Mutating a minibinder against a gamma-glutamylcyclotransferase family protein

The target was a gamma-glutamylcyclotransferase family protein from Pseudoalteromonas xiamenensis, or possibly one domain of it.

Target sequence: MPAHLFVYGTLLKKLNLPCYRYIQKVADFVGEAKTHGVLWDLGNYPGLQVDATAGAVMGELFKLKEPLDWHELDAYEDFHPNDLAGSLYLRIETQVLLANDKPQRAWVYHYQGPMHFAKVIEHGDYALHRQTLRLPRR

Starting minibinder: MSKFVKKTMEKLKKMTAREAYEYLIERGIFPPQPPEEKQEHYKEYKKDNPNATFEDFEKDRQELRREGKKLLEKLVKEEKKQ

Computed backbone of the complex, before any changes:
């Protein structure tokens, strides 16, 4: 079971949105990290489809505190362990790379909702992308 | 399938894929909503379901995500065949 969580969207420490408090309750910041996948612009939120053959996706790595309490994070991401098909994001394991290229296994919220009319964030950096969208600080 | 989900699905079936997608986005089915927006949707839901709990509402949302995603995939596929 991974002891780390990788975030790439609205939960990023660098964005400092109100929802970041959900991370602070359960994890400590480790540093910048990246994984591989397709990063979608879903409007107010991004969605990552993890894919080792795709480009880099920028994010942040956190170390989970004990005891683990996923309740608020899973609720925020609409992950329902007893109804995977009714979930928007699935909490799955993936490999990430730290700034020094060290591999680390981590939990990530993988998007499984519709993306047919969404756009790819080609450079893989939601924080940078968000600056161009002028989204409200919520 | 609840009465609410059945009624919503009947509306969606009369739409194009893009219209159905936008309808579901507006209702907070895709993507996730902040807690305060979710409460606004719950208030609307209770107008037709006055005794419903928040858990009932969440169950209907999960079902609508499941059924709505299947319908969207079908609509997109059919529109591309034309």
């Amino acid at each position: 079971m991974p002891a780390h969580l990788f975030v790439y969207g609205t939960l990023l420490k660098k964005l400092n949105l109100p929802c970041y408090r959900y991370i602070q309750k359960v994890a400590d910041f480790v540093g910048e990290a990246k994984t591989h996948g397709v990063l979608w612009d879903l409007g107010n939120y991004p969605g990552l489809q993890v894919d080792a053959t795709a480009g880099a996706v920028m994010g942040e790595l956190f170390k989970l505190k004990e005891p683990l309490d996923w309740h608020e994070l899973d609720a925020y991401e609409d992950f329902h362990p007893n109804d995977l098909a009714g979930s928007l994001y699935l909490r799955i394991e993936t490999q990430v790379l730290l700034a020094n290229d060290k591999p680390q296994r981590a939990w990530v919220y993988h998007y499984q909702g519709p993306m047919h009319f969404a756009k790819v964030i080609e450079h893989g950096d939601y924080a940078l992308h968000r600056q161009t969208l002028r989204l409200p600080r919520r | 399938m609840s009465k609410f989900v059945k009624k919503t699905m009947e509306k969606l079936k009369k739409m194009t894929a893009r219209e159905a997608y936008e309808y579901l986005i507006e209702r907070g089915i895709f993507p996730p909503q902040p807690p305060e927006e979710k409460q606004e949707h719950y208030k609307e839901y209770k107008k037709d379901n006055p005794n419903a709990t928040f858990e009932d509402f969440e169950k209907d949302r999960q079902e609508l995500r499941r059924e709505g995603k299947k319908l969207l995939e079908k609509l997109v596929k059919e529109e591309k065949k034309q």

All structures and binding effects here are model predictions, so experiments might tell a different story.

Round 1. Arg66Met in the binder was a probable impairment to binding. On helix 4, the arginine had formed a salt bridge with target Asp83 and lain against Ala85, whereas methionine only rested on Gly86. Binder Lys38 also lost its bridge to target Asp78. A neutral thioether cannot pair with a carboxylate, so the missing charge was the likeliest cost, and the starting design remained the incumbent.

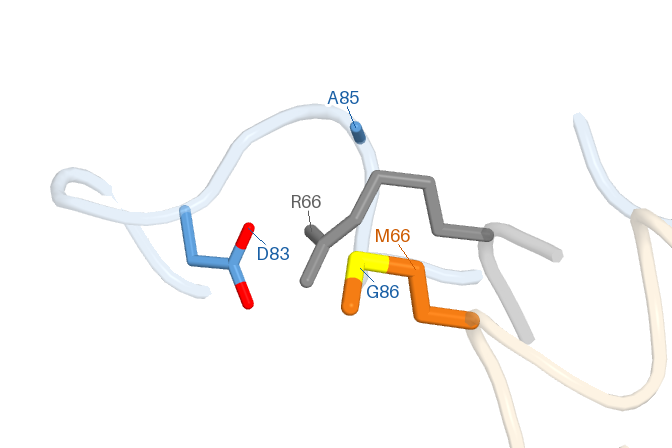
Arg66Met beside target Asp83, Ala85 and Gly86, with the old side chain in gray, the new in orange and target residues in blue. Throughout, dashed lines are the polar contacts of just the one model drawn; the text counts only contacts that most of the models share.

Round 2. The sequence containing Lys69Gln was predicted to bind about as tightly as the incumbent. The lysine, also on helix 4, had hydrogen-bonded to the backbone of target Gln112. Glutamine kept that bond and added packing against Gly113. An amide can donate to a carbonyl just as an amine can, which suggested that a positive charge was unnecessary here. The mutation was not kept.

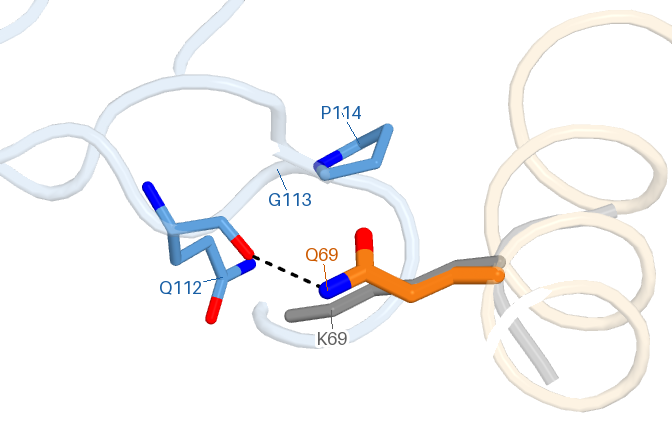
Lys69Gln with target Gln112, Gly113 and Pro114.

Round 3. For the Val76Lys variant, expected binding was weaker than the incumbent's. Near the end of helix 4, valine had sat against the rings of target His116 and Phe117, while lysine reached only His116. A flexible, charged side chain was probably a poor match for these aromatic surfaces, and valine stayed.

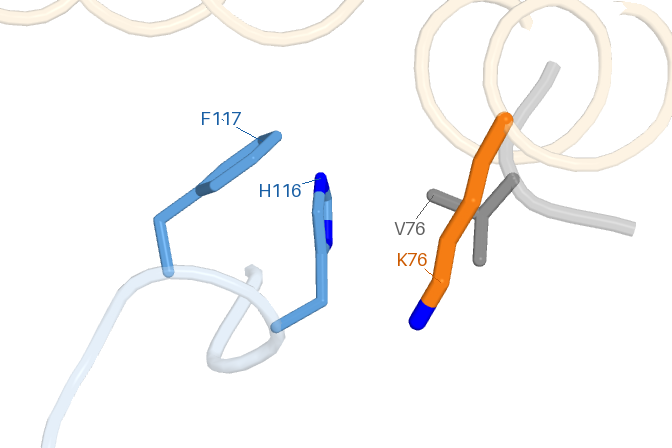
Val76Lys next to target His116 and Phe117.

Round 4. Engineered into the incumbent, Phe30Val/Arg66Lys greatly loosened predicted binding. Binder Phe30, in the loop after helix 2, had packed against target Leu88 and Pro114, and Arg66 had paired with Asp83. The variant could not be placed reliably on the target, so there were no new contacts to inspect. Valine gives up the ring and lysine the guanidinium, but their effects could not be separated. Both were discarded.

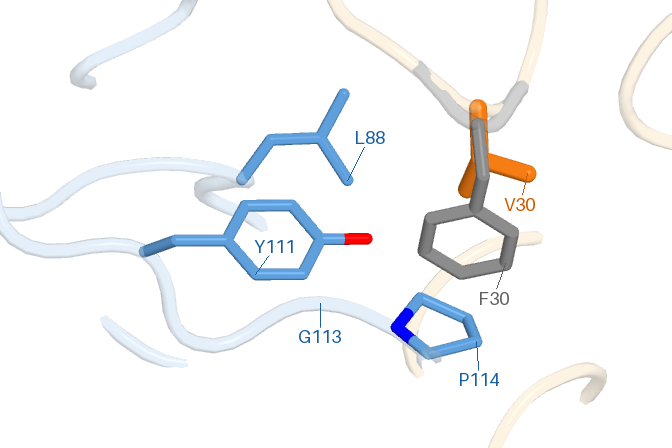
Position 30, the site of Phe30Val, with target Leu88, Tyr111, Gly113 and Pro114.

Round 5. With Ile25Lys on the binder, computed binding was up relative to the incumbent. Neither side chain at this helix 2 position held a steady contact with the target, and the only other difference was that binder Arg65 stopped packing against target Asp78. The contacts did not explain the gain. The Lys25 design became the incumbent.

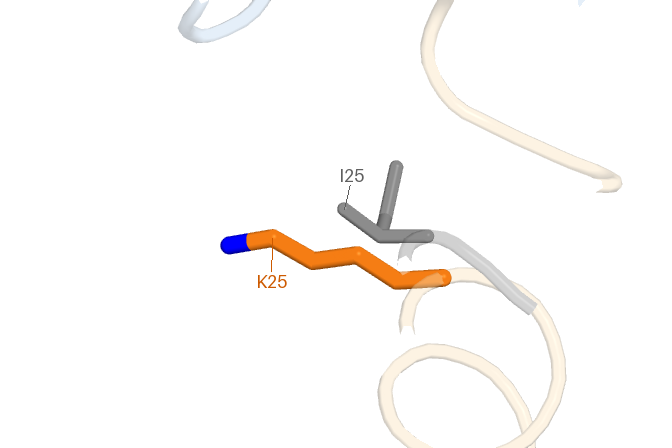
Ile25Lys, with no target residue near enough to be drawn.

Round 6. Following Pro34Gly/Leu72Phe, modelled binding was essentially unaltered. In the binder's loop, Pro34 had rested on target Tyr45, which glycine hardly reached. On helix 4, Leu72 had packed against target Pro114, and phenylalanine kept that contact while extending to His116 and Phe117. Binder Phe30 slipped off target Leu88. Gains and losses may have cancelled, or none may have mattered much. Neither mutation was carried forward.

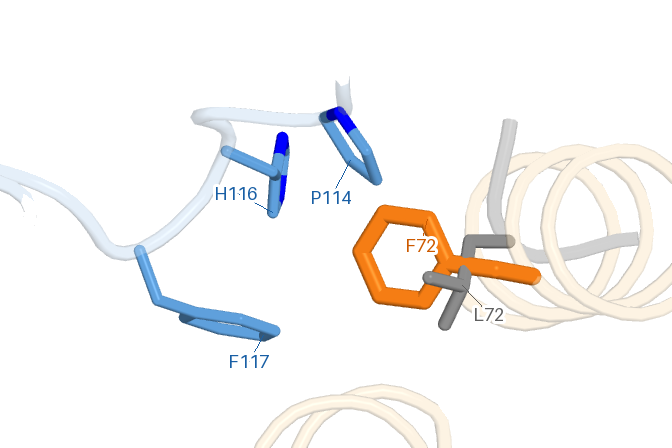
Leu72Phe against target Pro114, His116 and Phe117.

Round 7. Leu72Pro/Glu73Lys was a probable impairment, and a large one. Binder Leu72 had covered target Pro114, and Glu73 had just grazed His116. No trustworthy binding arrangement emerged for the variant. Proline lacks the backbone NH that a helix needs, so distortion of helix 4 was a plausible cause, although the charge reversal next door could also have contributed. The pair was dropped.

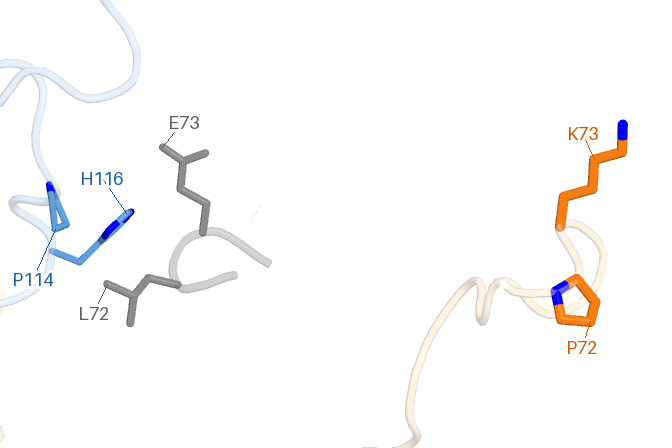
Leu72Pro/Glu73Lys laid onto the earlier design's pose, with target Pro114 and His116.

Round 8. The sequence containing Asp48Glu bound with much the same predicted tightness. This helix 3 position had no consistent contact with the target before or after. Adding a methylene while keeping the charge presumably changed little that the target could sense, and the aspartate stayed.

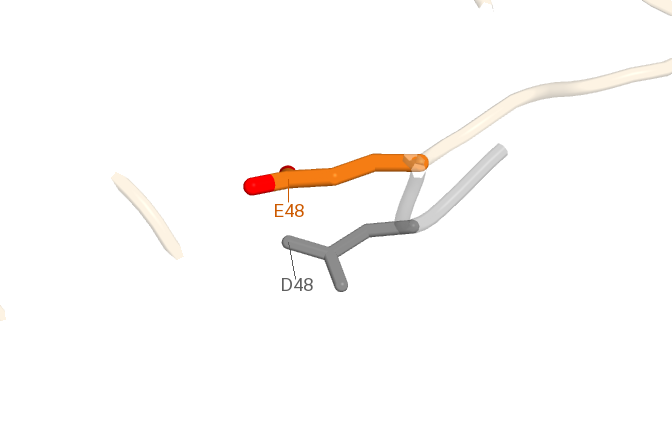
Asp48Glu, with no target residue within drawing distance.

Round 9. For Ile29Val, expected binding was on par with the incumbent's. Both branched side chains in this loop position only brushed target Leu88. Elsewhere, binder Pro31 picked up packing on target Tyr45 and binder Lys38 a hydrogen bond to the backbone of target Ala75, without evident benefit. Position 29 seemed too peripheral for a methyl group to matter, and isoleucine was retained.

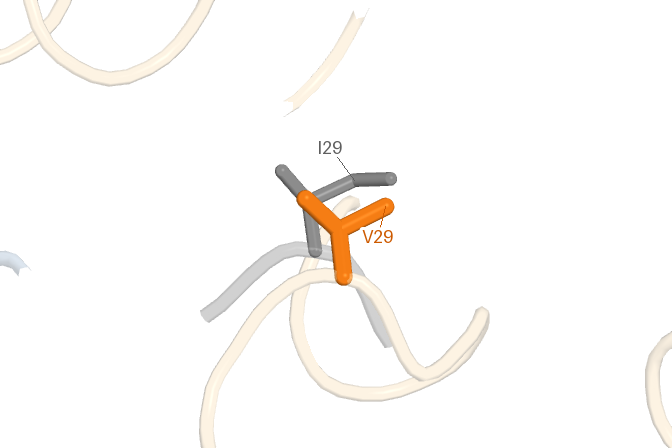
Ile29Val, with no target residue close enough to appear.

Round 10. Introduced together, Pro31Val/Arg65Lys tightened predicted binding. In the loop, valine packed against target Tyr45, where proline had rested on Leu42. On helix 4, lysine kept the salt bridge to target Asp78 but gave up the arginine's hydrogen bond to the Gly86 backbone and its packing on Leu88.

Other contacts rearranged too. Binder Lys25 bonded to the backbone of target Leu42, and binder Gln33 and Pro34 engaged target Tyr76, while the bridge from binder Lys38 to target Asp78 disappeared. Replacing the proline may have let the loop settle differently, but this round alone could not assign credit. Both mutations joined Lys25 in the new incumbent.

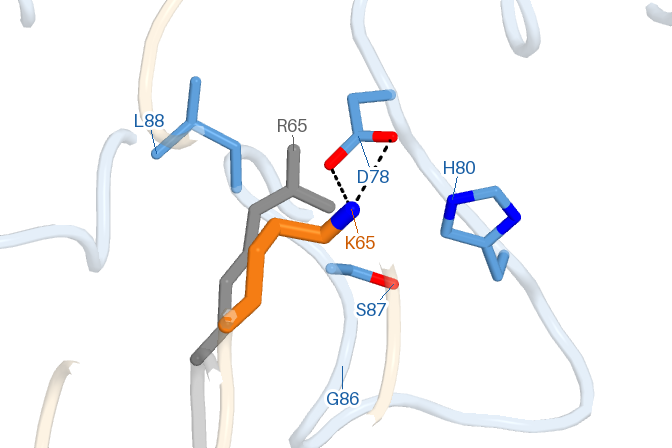
Arg65Lys among target Asp78, His80, Gly86, Ser87 and Leu88.

Round 11. With Phe30Leu on the binder, computed binding was down against the incumbent. Phenylalanine had spanned target Leu88 and Pro114, whereas leucine met only Pro114, and binder Lys65 lost its packing on target Asp78. Leucine is also hydrophobic, so the result pointed to a need for the ring's size or flat shape. Phe30 stayed.

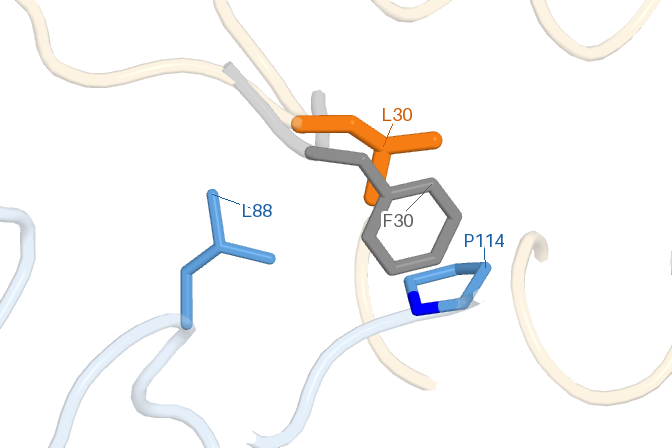
Phe30Leu with target Leu88 and Pro114.

Round 12. Following Phe30Trp/Lys69Glu, modelled binding was reduced. Tryptophan kept the packing on target Pro114 but not on Leu88. Glutamate, which cannot donate to a carbonyl, lost the hydrogen bond to the target's Gln112 backbone and only skimmed that loop. An ill-fitting indole, the lost donor or both could have been responsible, and neither mutation was kept.

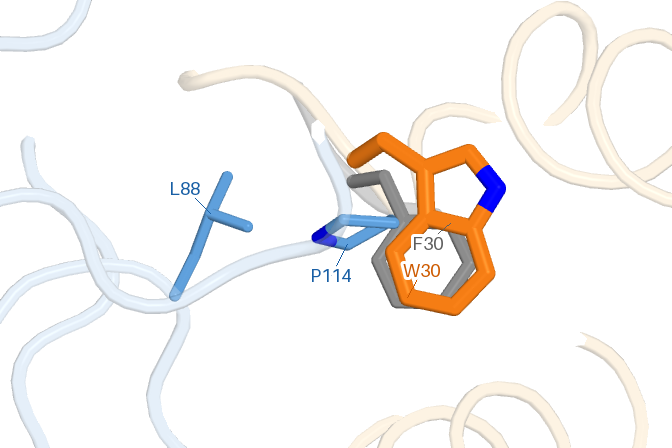
Phe30Trp with target Leu88 and Pro114.

Round 13. Leu72Phe, this time alone, was a probable severe impairment. The ring lay against target His116 and Phe117 but abandoned Pro114, which leucine had covered. Binder Tyr21 also came off Pro114, Phe30 came off target Leu88, and the backbone bond between binder Gln33 and target Tyr76 was lost. New contacts with target Tyr111 and Leu42 did not compensate.

In round 6, with Gly34 and an earlier background, the same phenylalanine had stayed on Pro114 at no net cost. The larger ring therefore seemed tolerable only when that packing survived. Leucine was retained.

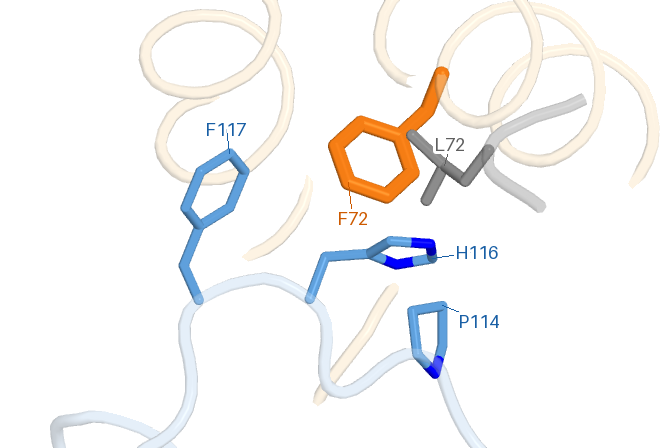
Leu72Phe with target Pro114, His116 and Phe117.

Round 14. The sequence containing Pro32Ala/Val76Phe was predicted to bind about as tightly as the incumbent. Binder Pro32 had nestled against target Tyr45, Tyr76 and Tyr89, which alanine scarcely touched. At binder position 76, phenylalanine packed on target His116 and Phe117, as valine had. The Phe30 backbone gained a hydrogen bond to target Tyr45, while binder Pro34 left target Tyr76. The result fitted a preference for a nonpolar residue at binder position 76, though opposing effects could have been hidden. Neither mutation was adopted.

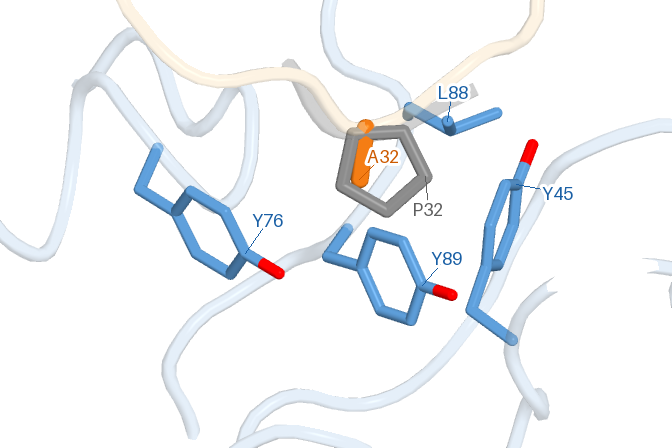
Pro32Ala among target Tyr45, Tyr76, Leu88 and Tyr89.

Round 15. For the Lys65Arg variant, expected binding was stronger than the incumbent's. The restored arginine kept the salt bridge to target Asp78 and recovered both the hydrogen bond to the Gly86 backbone and the packing on Leu88. Its broad guanidinium can serve a carboxylate and a carbonyl at once, which probably explained its advantage. In the binder's loop, Val31 gained target Leu42 and Pro32 gained Leu88, while Phe30 left Leu88 and bonded through its backbone to Tyr111. The hydrogen bonds that binder Lys25 and Gln33 had made in round 10 were lost.

This became the incumbent. It differed from the round 5 design only by Pro31Val, so the valine had evidently driven the gain in round 10, despite the accompanying lysine.

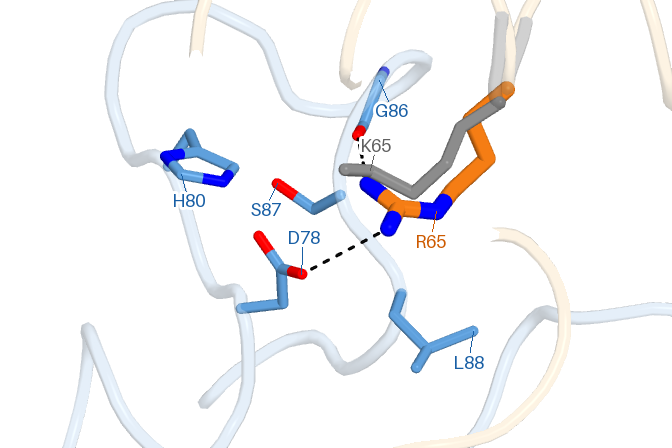
Lys65Arg among target Asp78, His80, Gly86, Ser87 and Leu88.

Round 16. Placed in the incumbent, Gln33Ser preserved predicted binding. Glutamine at this loop position had grazed target Tyr45, and serine grazed Tyr76 instead. Binder Val31 lost target Leu42, while binder Lys25, Pro35 and Lys38 gained contacts with target Leu42, Tyr22 and Ala75, respectively. The side chain at position 33 appeared to contribute little, and glutamine stayed.

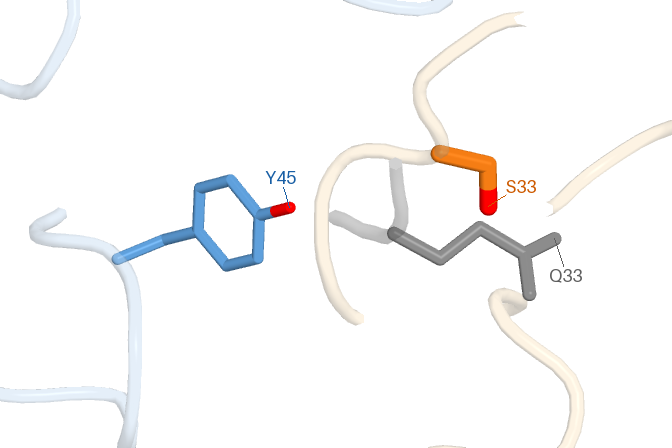
Gln33Ser near target Tyr45.

Round 17. With Arg18Tyr/Phe30His on the binder, computed binding was sharply down. Arg18, on helix 2, had lain against target Phe117, but tyrosine found no steady partner. His30 lost the phenylalanine's contacts with target Pro114 and Tyr111 and instead bonded backbone to backbone with Glu93. The binder as a whole shifted, and its Arg61 lost a salt bridge to target Asp78. A polar imidazole may have suited the nonpolar patch poorly, but either mutation could have caused the move. Both were discarded.

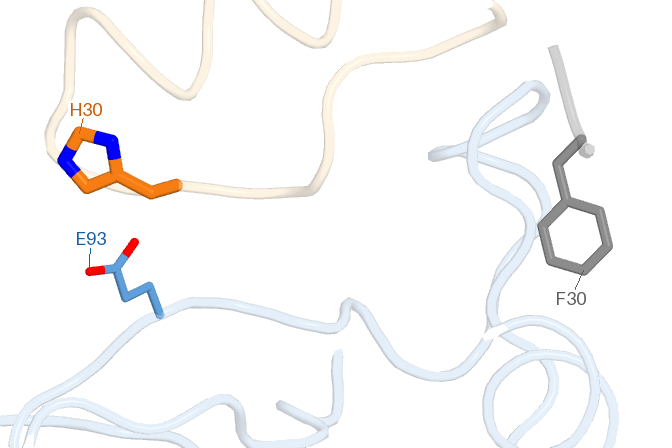
Phe30His and target Glu93, with the old binder laid onto the new pose.

Round 18. Following Phe30Met, modelled binding was reduced. Methionine still packed on target Pro114, but the backbone hydrogen bond to Tyr111 was gone. Added contacts elsewhere, including a salt bridge from binder Lys38 to target Asp78, did not make up for the change. As with leucine, an aliphatic chain seemed unable to reproduce the fit of the phenyl ring, and the incumbent stood.

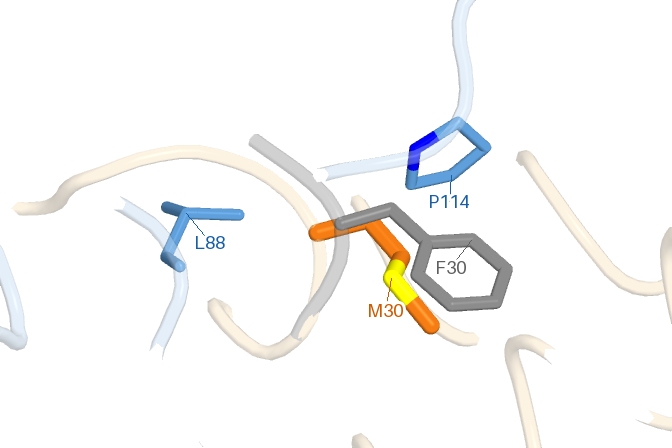
Phe30Met with target Leu88 and Pro114.

The best design overall was that of round 15, which differed from the start by Ile25Lys/Pro31Val. It was predicted to bind far better than the starting design, with a confidently modelled interface.

Final sequence: MSKFVKKTMEKLKKMTAREAYEYLKERGIFVPQPPEEKQEHYKEYKKDNPNATFEDFEKDRQELRREGKKLLEKLVKEEKKQ

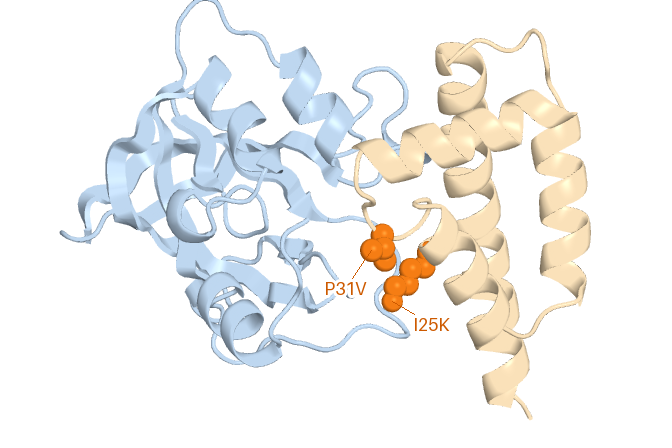
The whole final complex, with the target in pale blue, the binder in pale orange and the side chains that differ from the start as orange spheres.

The predictions favored a binder that covered the target's Pro114, His116 and Phe117 with well-fitted, largely nonpolar surfaces. Binder Tyr21, Phe30 and Leu72 converged on Pro114, with Arg18 and Tyr21 against Phe117, and Val76 and a hydrogen-bonding Glu73 at His116. Phenylalanine was preferred at position 30, where every variant carrying a replacement fared worse. Leucine was the safest choice at 72, and a nonpolar side chain at 76.

On the target's acidic side, the predictions favored arginines along helix 4, with binder Arg61 and Arg65 paired to Asp78 and Arg66 to Asp83, and Gln62 bonding to target His80. Arginine outperformed lysine at 65. In the binder's loop, valine was preferred to proline at 31, beside target Leu42, with binder Pro32 against target Tyr45, Leu88 and Tyr89. Lysine was favored at 25 for reasons the contacts left unclear, while conservative changes at 29, 33, 48 and 69 made little difference.

The predictions argued against removing the charge at 66, putting lysine at 76, losing the packing on target Pro114 and, less certainly, placing proline within helix 4.